The target is a HEAT repeat domain-containing protein.

Target sequence: MTDEEHTKPAARSFLSCATEVARLMDLGDAADVPEARRARHLAHAVREPLLERAHLPEEFFAPLLAAAVYDPDPSFCRWFVEPAVYVFGRRRVMTALLGYLRTGTDAEQAGAKRAWYCAHVPLRADRSPAYAPGGSRDPALDESRDVRDQWREALQGSVM

Starting minibinder sequence: MREEELVEALARLLERGGTKREAIRLVRRFARERGDEEILERIEIYAEVPEVSASAIAAFPRVAVGSRSFRRRLKRRLRELGLPRYDEVLL

Predicted complex (target, then binder):
């Protein structure tokens, strides 16, 4: 079969995205939890395991960003964005969110707008070797200025 | 404003059911008085988030300030005030 048959999937949802992250973490799919609560349950189950890892395989990146974009609650979508920033880097996360803003569905664009602030989390001393106690500026913020400028331009050019 | 003073102001804000705008104002004042341009940059981005749950009022300052001590102190203070429902968003 061609890859084109895989471009007609059921619409992605927060549940499907959270389920994929749980699968990558070797956790169950929580089939015994009512469907209406299952995605949030899975997000809670992966939260601490994701933050405990200093390293994640490359295959985690896209699923984490998708879960963050589809999470409807801006208070919790950071749970997927923070590990991605710590492991894969702030610039890379910002670039992925910019991609969703530019070319995503209406839902994905709205999700990118909700999640964008999470890409600006401060580095954690216990997770980032670049962290400098005593208030040194995070150099990745300076190195991402071009992506942040492109984000602002894309928002201004966006027809909602 | 010191970190402990920000913690107390935010905890009292959450106790009385304050707004996102009020929480942002507190963090903005904290960051300005310290000259912390990174916190200012973050909190201005957070001001633009279009959807706000009640829990975001705690989550945004926690993420913007970012220090472990701030998170721990705010969590402890909210528990002392009988508001353990914010524990989860402060993880």
């Amino acid at each position: 079969m061609t890859d084109e048959e895989h471009t007609k999937p059921a619409a992605r949802s927060f549940l499907s995205c959270a389920t994929e992250v749980a699968r990558l973490m070797d956790l169950g799919d929580a089939a015994d939890v009512p469907e209406a609560r299952r995605a949030r349950h899975l997000a809670h189950a992966v939260r601490e395991p994701l933050l405990e890892r200093a390293h994640l395989p490359e295959e985690f990146f896209a699923p984490l960003l998708a879960a963050a974009v589809y999470d409807p609650d801006p208070s919790f979508c950071r749970w997927f964005v923070e590990p991605a920033v710590y492991v894969f880097g702030r610039r890379r996360v910002m670039t992925a969110l910019l991609g969703y803003l530019r070319t995503g569905t209406d839902a994905e664009q709205a999700g990118a707008k909700r999640a964008w602030y999470c890409a600006h989390v401060p580095l954690r001393a216990d997770r980032s070797p670049a962290y400098a106690p005593g208030g040194s500026r995070d150099p990745a913020l300076d190195e991402s200025r071009d992506v942040r400028d492109q984000w602002r331009e894309a928002l201004q050019g966006s027809v909602m | 404003m010191r970190e402990e003073e920000l913690v107390e102001a935010l905890a009292r804000l959450l106790e009385r059911g304050g707004t996102k705008r009020e929480a942002i104002r507190l963090v903005r004042r904290f960051a300005r008085e310290r000259g912390d341009e990174e916190i200012l940059e973050r909190i201005e981005i957070y001001a633009e988030v279009p959807e706000v749950s009640a829990s975001a009022i705690a989550a945004f300052p926690r993420v913007a300030v970012g220090s472990r001590s701030f998170r721990r102190r705010l969590k402890r203070r909210l528990r002392e005030l009988g508001l353990p429902r914010y524990d989860e968003v402060l993880l």

All structures here are modelled, and the binding effects are predicted from them rather than measured.

## Variant 1

Q: How should the variant with Glu38 to Asp and Leu91 to Asp rank against the starting binder?

A: Above it in predicted binding, so it becomes the working design. In helix 3, the shorter Asp38 keeps the salt bridge to target Arg137 but loses contact with target Asp138 and Leu141. Terminal residue 91 keeps its backbone hydrogen bond to target Arg47. These contacts do not explain the gain.

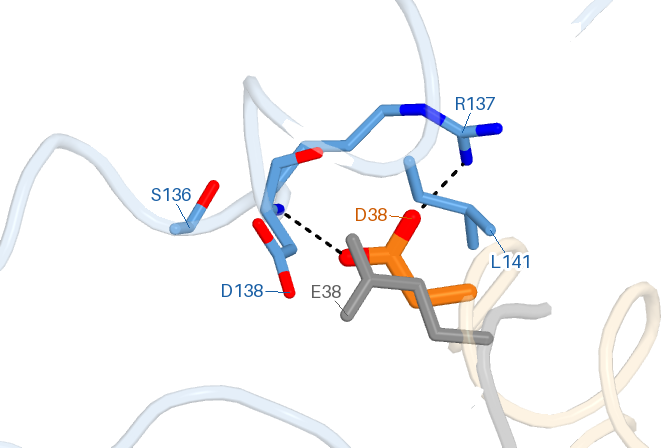
Glu38 to Asp near target Arg137, Asp138 and Leu141, with the old side chain gray, the new one orange and target residues blue. Only one of the repeated predictions is pictured each time, with dashes for its possible hydrogen bonds; the text goes by what most predictions agree on, which may be fewer bonds.

## Variant 2

Q: Do Val63 to Arg and Asp91 to Met make this a better binder?

A: No, it is predicted to be far worse. Val63, in helix 4, rests against target Arg78 and Val121, while Asp91 bonds through its backbone. The variant cannot be placed reliably, so repulsion between Arg63 and target Arg78 is only a possibility.

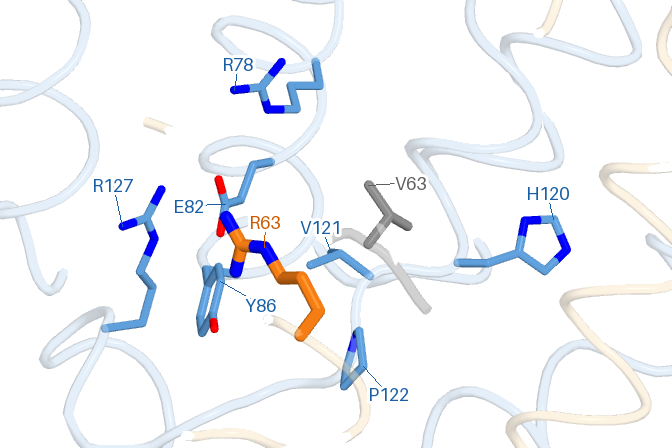
Val63 to Arg, overlaid on the earlier pose, near target Arg78 and Val121.

## Variant 3

Q: Could you help me understand how Glu37 to Lys and Arg42 to Val affect recognition of the target?

A: Predicted recognition suffers greatly. In helix 3, Glu37 grazes target Arg137, and Arg42 lies against target His120 and Pro122. No dependable complex emerges. Lys37 may be repelled by target Arg137, but neither substitution is tested alone.

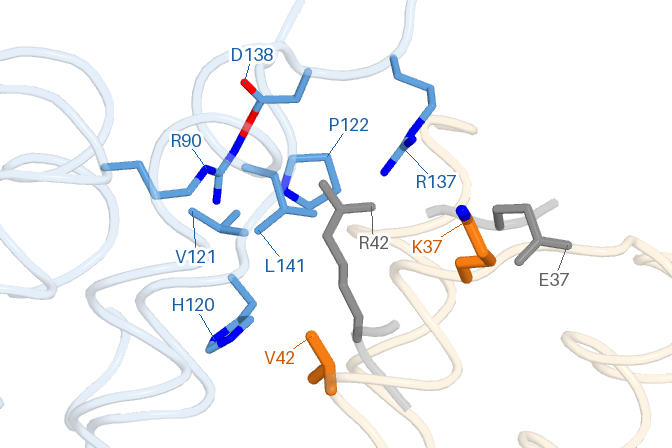
Arg42 to Val and Glu37 to Lys near target His120, Pro122 and Arg137.

## Variant 4

Q: Could you say whether Glu37 to Asp and Val89 to Asn are favourable for binding?

A: No, they are predicted to be very unfavourable. Asp37 preserves a peripheral charge, while Asn89 replaces a helix 6 valine that meets target Ser75 and Phe76. A polar amide may suit that aromatic surface poorly, though the variant's placement is uncertain.

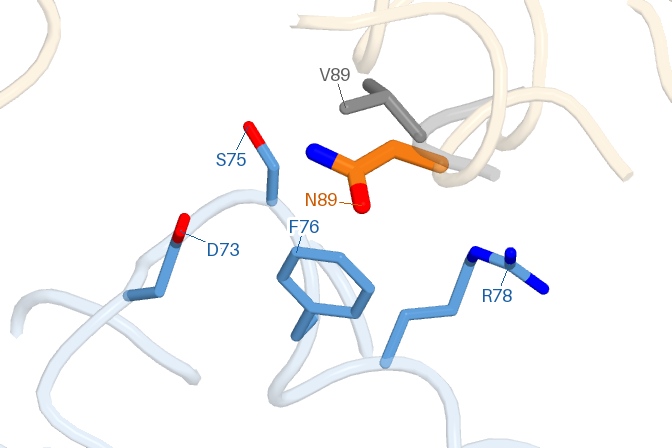
Val89 to Asn near target Ser75, Phe76 and Arg78.

## Variant 5

Q: Where does the variant with Ile45 to Ala and Asp91 to Arg rank against the working design?

A: Above it in predicted binding, and both substitutions are kept. Ala45, in helix 3, still contacts target Tyr117 and His120. Arg91 adds a salt bridge to target Glu48 and a backbone hydrogen bond to target Arg78. Elsewhere, binder Glu48 gains a hydrogen bond to target Trp151, and binder Glu41 loses its bridge to target Arg137. The new charge pair plausibly helps, but so might the smaller residue at 45.

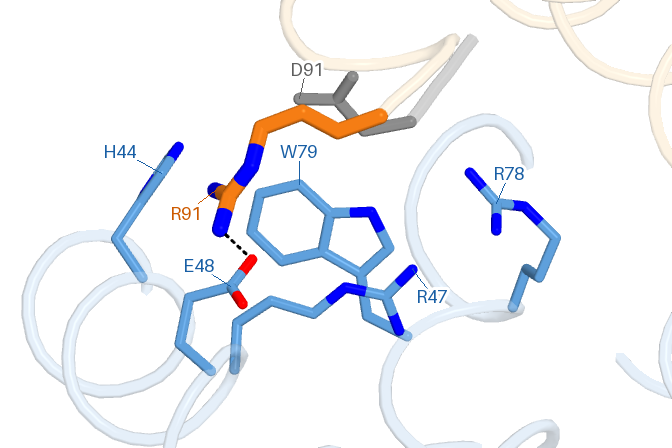
Asp91 to Arg near target Arg47, Glu48 and Arg78.

## Variant 6

Q: Is the binder better with Gly66 to Trp and Glu88 to His?

A: No, it is predicted to be much worse. Gly66 sits in a loop skimming target Pro122. Glu88, in helix 6, hydrogen-bonds to target His44 and touches target Phe76. Crowding the loop or disturbing that bond could matter, but there is no trustworthy pose to check.

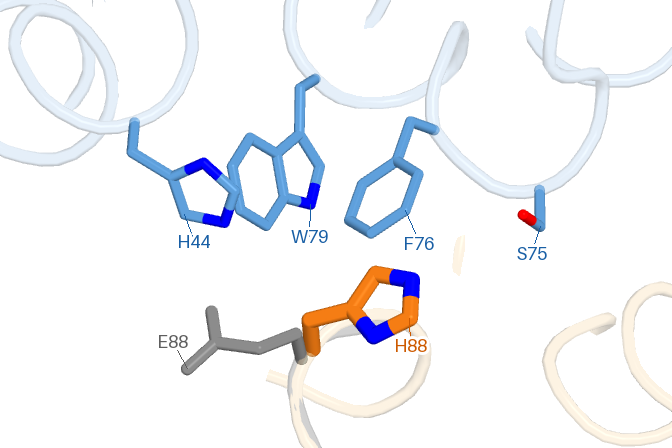
Glu88 to His, overlaid on the earlier pose, near target His44, Phe76 and Trp79.

## Variant 7

Q: I wonder, what do Arg42 to Lys, Glu48 to Arg and Arg62 to Gln do to recognition?

A: Modelled recognition suffers badly. Binder Arg42 hydrogen-bonds to the backbone of target His120, and binder Glu48 to target Trp151. Gln62 should ease repulsion from target Arg78, but disrupting those bonds may outweigh this. The new contacts cannot be established.

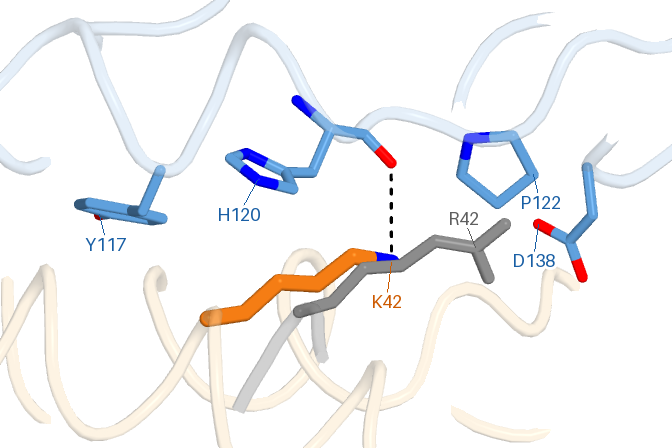
Arg42 to Lys near target His120 and Pro122.

## Variant 8

Q: May I ask whether Glu41 to Arg and Val63 to Leu favour binding?

A: No, the prediction is strongly unfavourable. Glu41, in helix 3, forms salt bridges with target Arg148 and Arg152, so reversing its charge probably brings repulsion. Leucine may also crowd the place Val63 occupies against target Arg78, Tyr117 and Val121. No reliable arrangement is found.

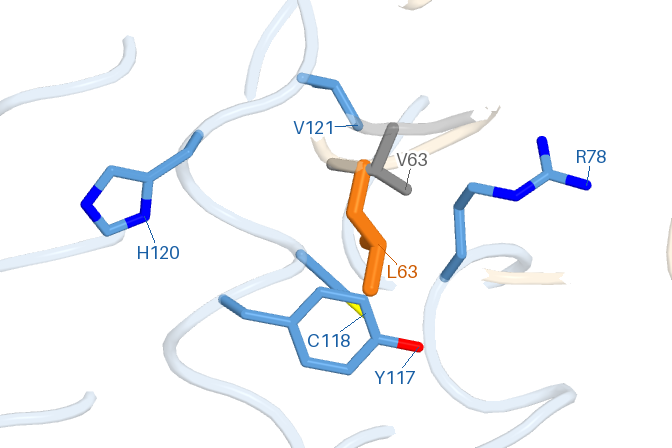
Val63 to Leu, overlaid on the earlier pose, near target Arg78, Tyr117 and Val121.

## Variant 9

Q: How does the variant with Ser55 to His and Leu90 to Tyr rank?

A: Below the working design in predicted binding. Both rings stay peripheral, with His55 brushing target Ser75 and Phe76, and Tyr90 brushing target Arg78. The cost may be indirect, since binder Glu48 loses its bond to target Trp151 and binder Ala59 leaves target Ser75.

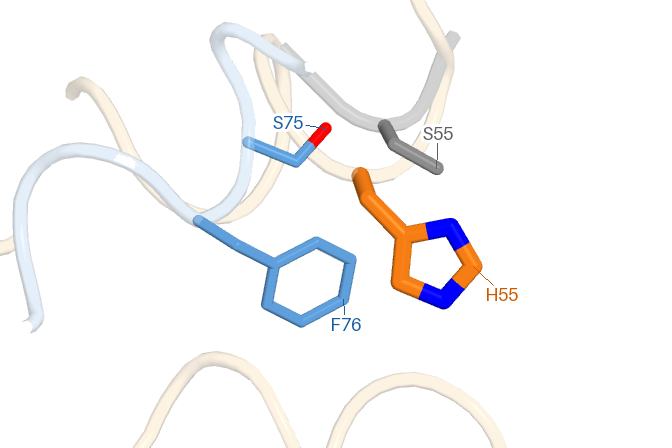
Ser55 to His near target Ser75 and Phe76.

## Variant 10

Q: Do Gly66 to Ile and Arg91 to Gln give a better binder?

A: No, a far worse one is predicted. Neutral glutamine cannot keep Arg91's salt bridge to target Glu48, and branched isoleucine may strain the loop near target Pro122. With the binding geometry unresolved, either could be responsible.

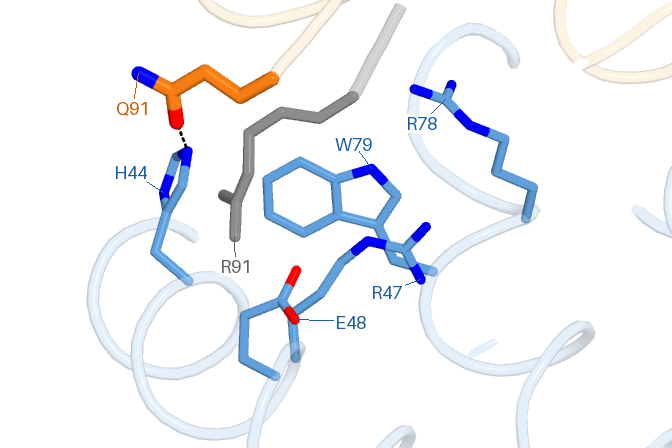
Arg91 to Gln near target Arg47, Glu48 and Arg78.

## Variant 11

Q: Could you explain the effect of Ala45 to Leu and Ala56 to Leu on recognition?

A: Predicted recognition falls sharply. Leu45 still meets target Tyr117 and His120, and Leu56, in helix 4, still meets target Pro74. However, binder Asp38 leaves target Leu141, and binder Glu48 loses its bond to target Trp151. Extra bulk may shift helix 3 away from those partners.

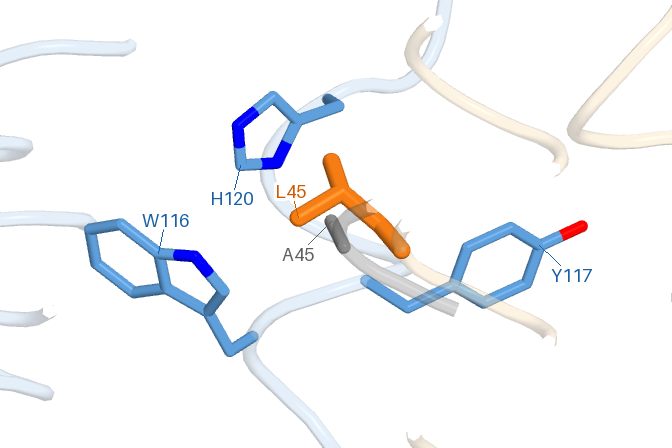
Ala45 to Leu near target Trp116, Tyr117 and His120.

## Variant 12

Q: Sorry to bother you, but are Ser55 to Tyr and Glu88 to Arg favourable?

A: No, they are predicted to be unfavourable. Tyr55, like the serine, hardly reaches target Ser75. Arg88 gives up the hydrogen bond to target His44 and only skims target Phe76, Arg78 and Trp79. Loosening this patch may outweigh a new salt bridge from binder Arg42 to target Asp138.

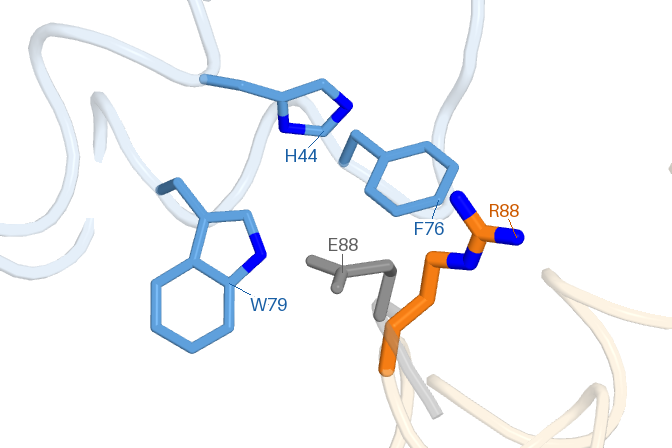
Glu88 to Arg near target His44, Phe76 and Trp79.

## Variant 13

Q: How should the variant with Tyr46 to Phe, Ala47 to Glu and Glu48 to Gln be ranked?

A: Far above the working design in predicted binding, and all three are carried forward. Their own contacts hardly change: Phe46 stays against target Tyr117, Glu47 has no lasting partner, and Gln48 keeps the hydrogen bond to target Trp151 and contact with target Leu155.

Nearby, binder Glu44 gains a salt bridge to target Arg152, and binder Val49 settles against target Pro74 and Arg114, although binder Asp38 loses its bonds to target Arg137 and Asp138. Helix 3 may seat better overall, but no single substitution can be credited.

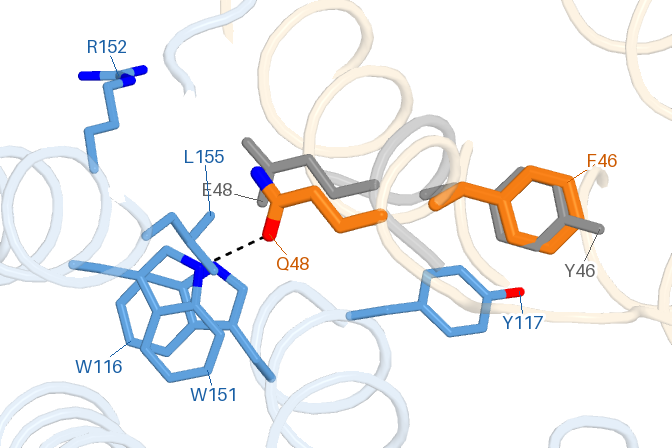
Glu48 to Gln and Tyr46 to Phe near target Tyr117, Trp151 and Leu155.

## Variant 14

Q: Do Arg42 to Trp, Ala45 to Gly and Gly66 to Asn make a better binder?

A: No, predicted binding is far worse. Trp42 spreads onto target Tyr117 and Val121 but lacks arginine's hydrogen bond to the target His120 backbone. Gly45 only grazes target Trp116 and Tyr117, while Asn66 closes onto target Pro122. The lost bond may hurt, as may glycine's weaker packing and poor support for a helix.

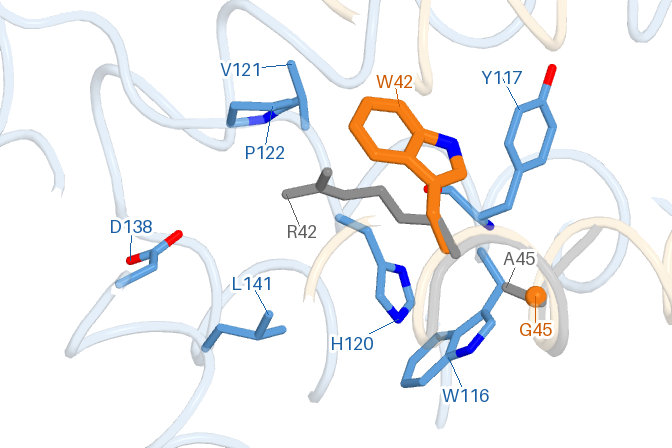
Arg42 to Trp and Ala45 to Gly near target Tyr117, His120, Val121 and Pro122.

## Variant 15

Q: Could you help me see how Glu41 to His and Arg42 to Val affect recognition?

A: Predicted recognition looks essentially the same, and the working design stays. His41 trades salt bridges with target Arg148 and Arg152 for packing against the former. Val42 still touches target His120 but loses the hydrogen bond and the contact with target Pro122. New packing elsewhere, including binder Ala45 against target Trp116, may compensate. Neither Glu41 nor Arg42 appears indispensable here.

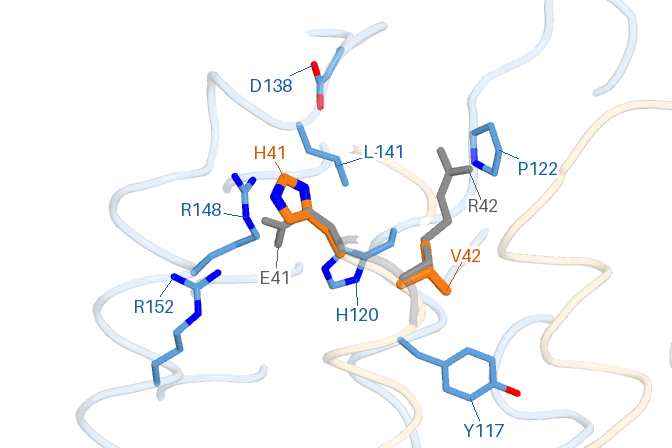
Arg42 to Val and Glu41 to His near target His120, Pro122, Arg148 and Arg152.

## The resulting design

Variant 13 is the best overall, with predicted binding far better than the start. It carries Glu38 to Asp, Ile45 to Ala, Tyr46 to Phe, Ala47 to Glu, Glu48 to Gln and Leu91 to Arg.

Final sequence: MREEELVEALARLLERGGTKREAIRLVRRFARERGDEDILERIEAFEQVPEVSASAIAAFPRVAVGSRSFRRRLKRRLRELGLPRYDEVLR

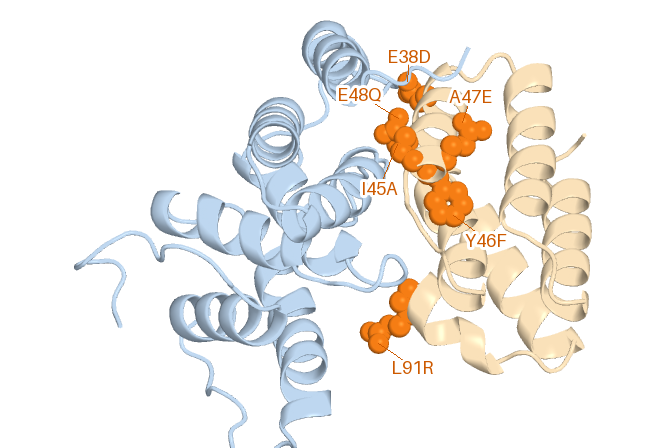
The final complex, with the target pale blue, the binder pale orange and side chains that differ from the start as orange spheres.

## What this target wants

Because substitutions come in groups, preferences at single positions are inferences. Along binder helix 3, the predictions favour small Ala45 and aromatic Phe46 against target Tyr117, a hydrogen-bonding residue at 48 for target Trp151, and acids at 41 and 44 facing the target's Arg148 and Arg152 patch. Binder Arg42 suits target His120, though His41 with Val42 is tolerated.

Elsewhere on the binder, they favour compact nonpolar residues at 49, 56, 63 and 89, Glu88 for target His44, and Arg91 for target Glu48. They disfavour variants that put lysine at 37 or arginine at 41, 48, 63 or 88, enlarge 55, 56 or 66, or replace Ala45 with leucine or glycine.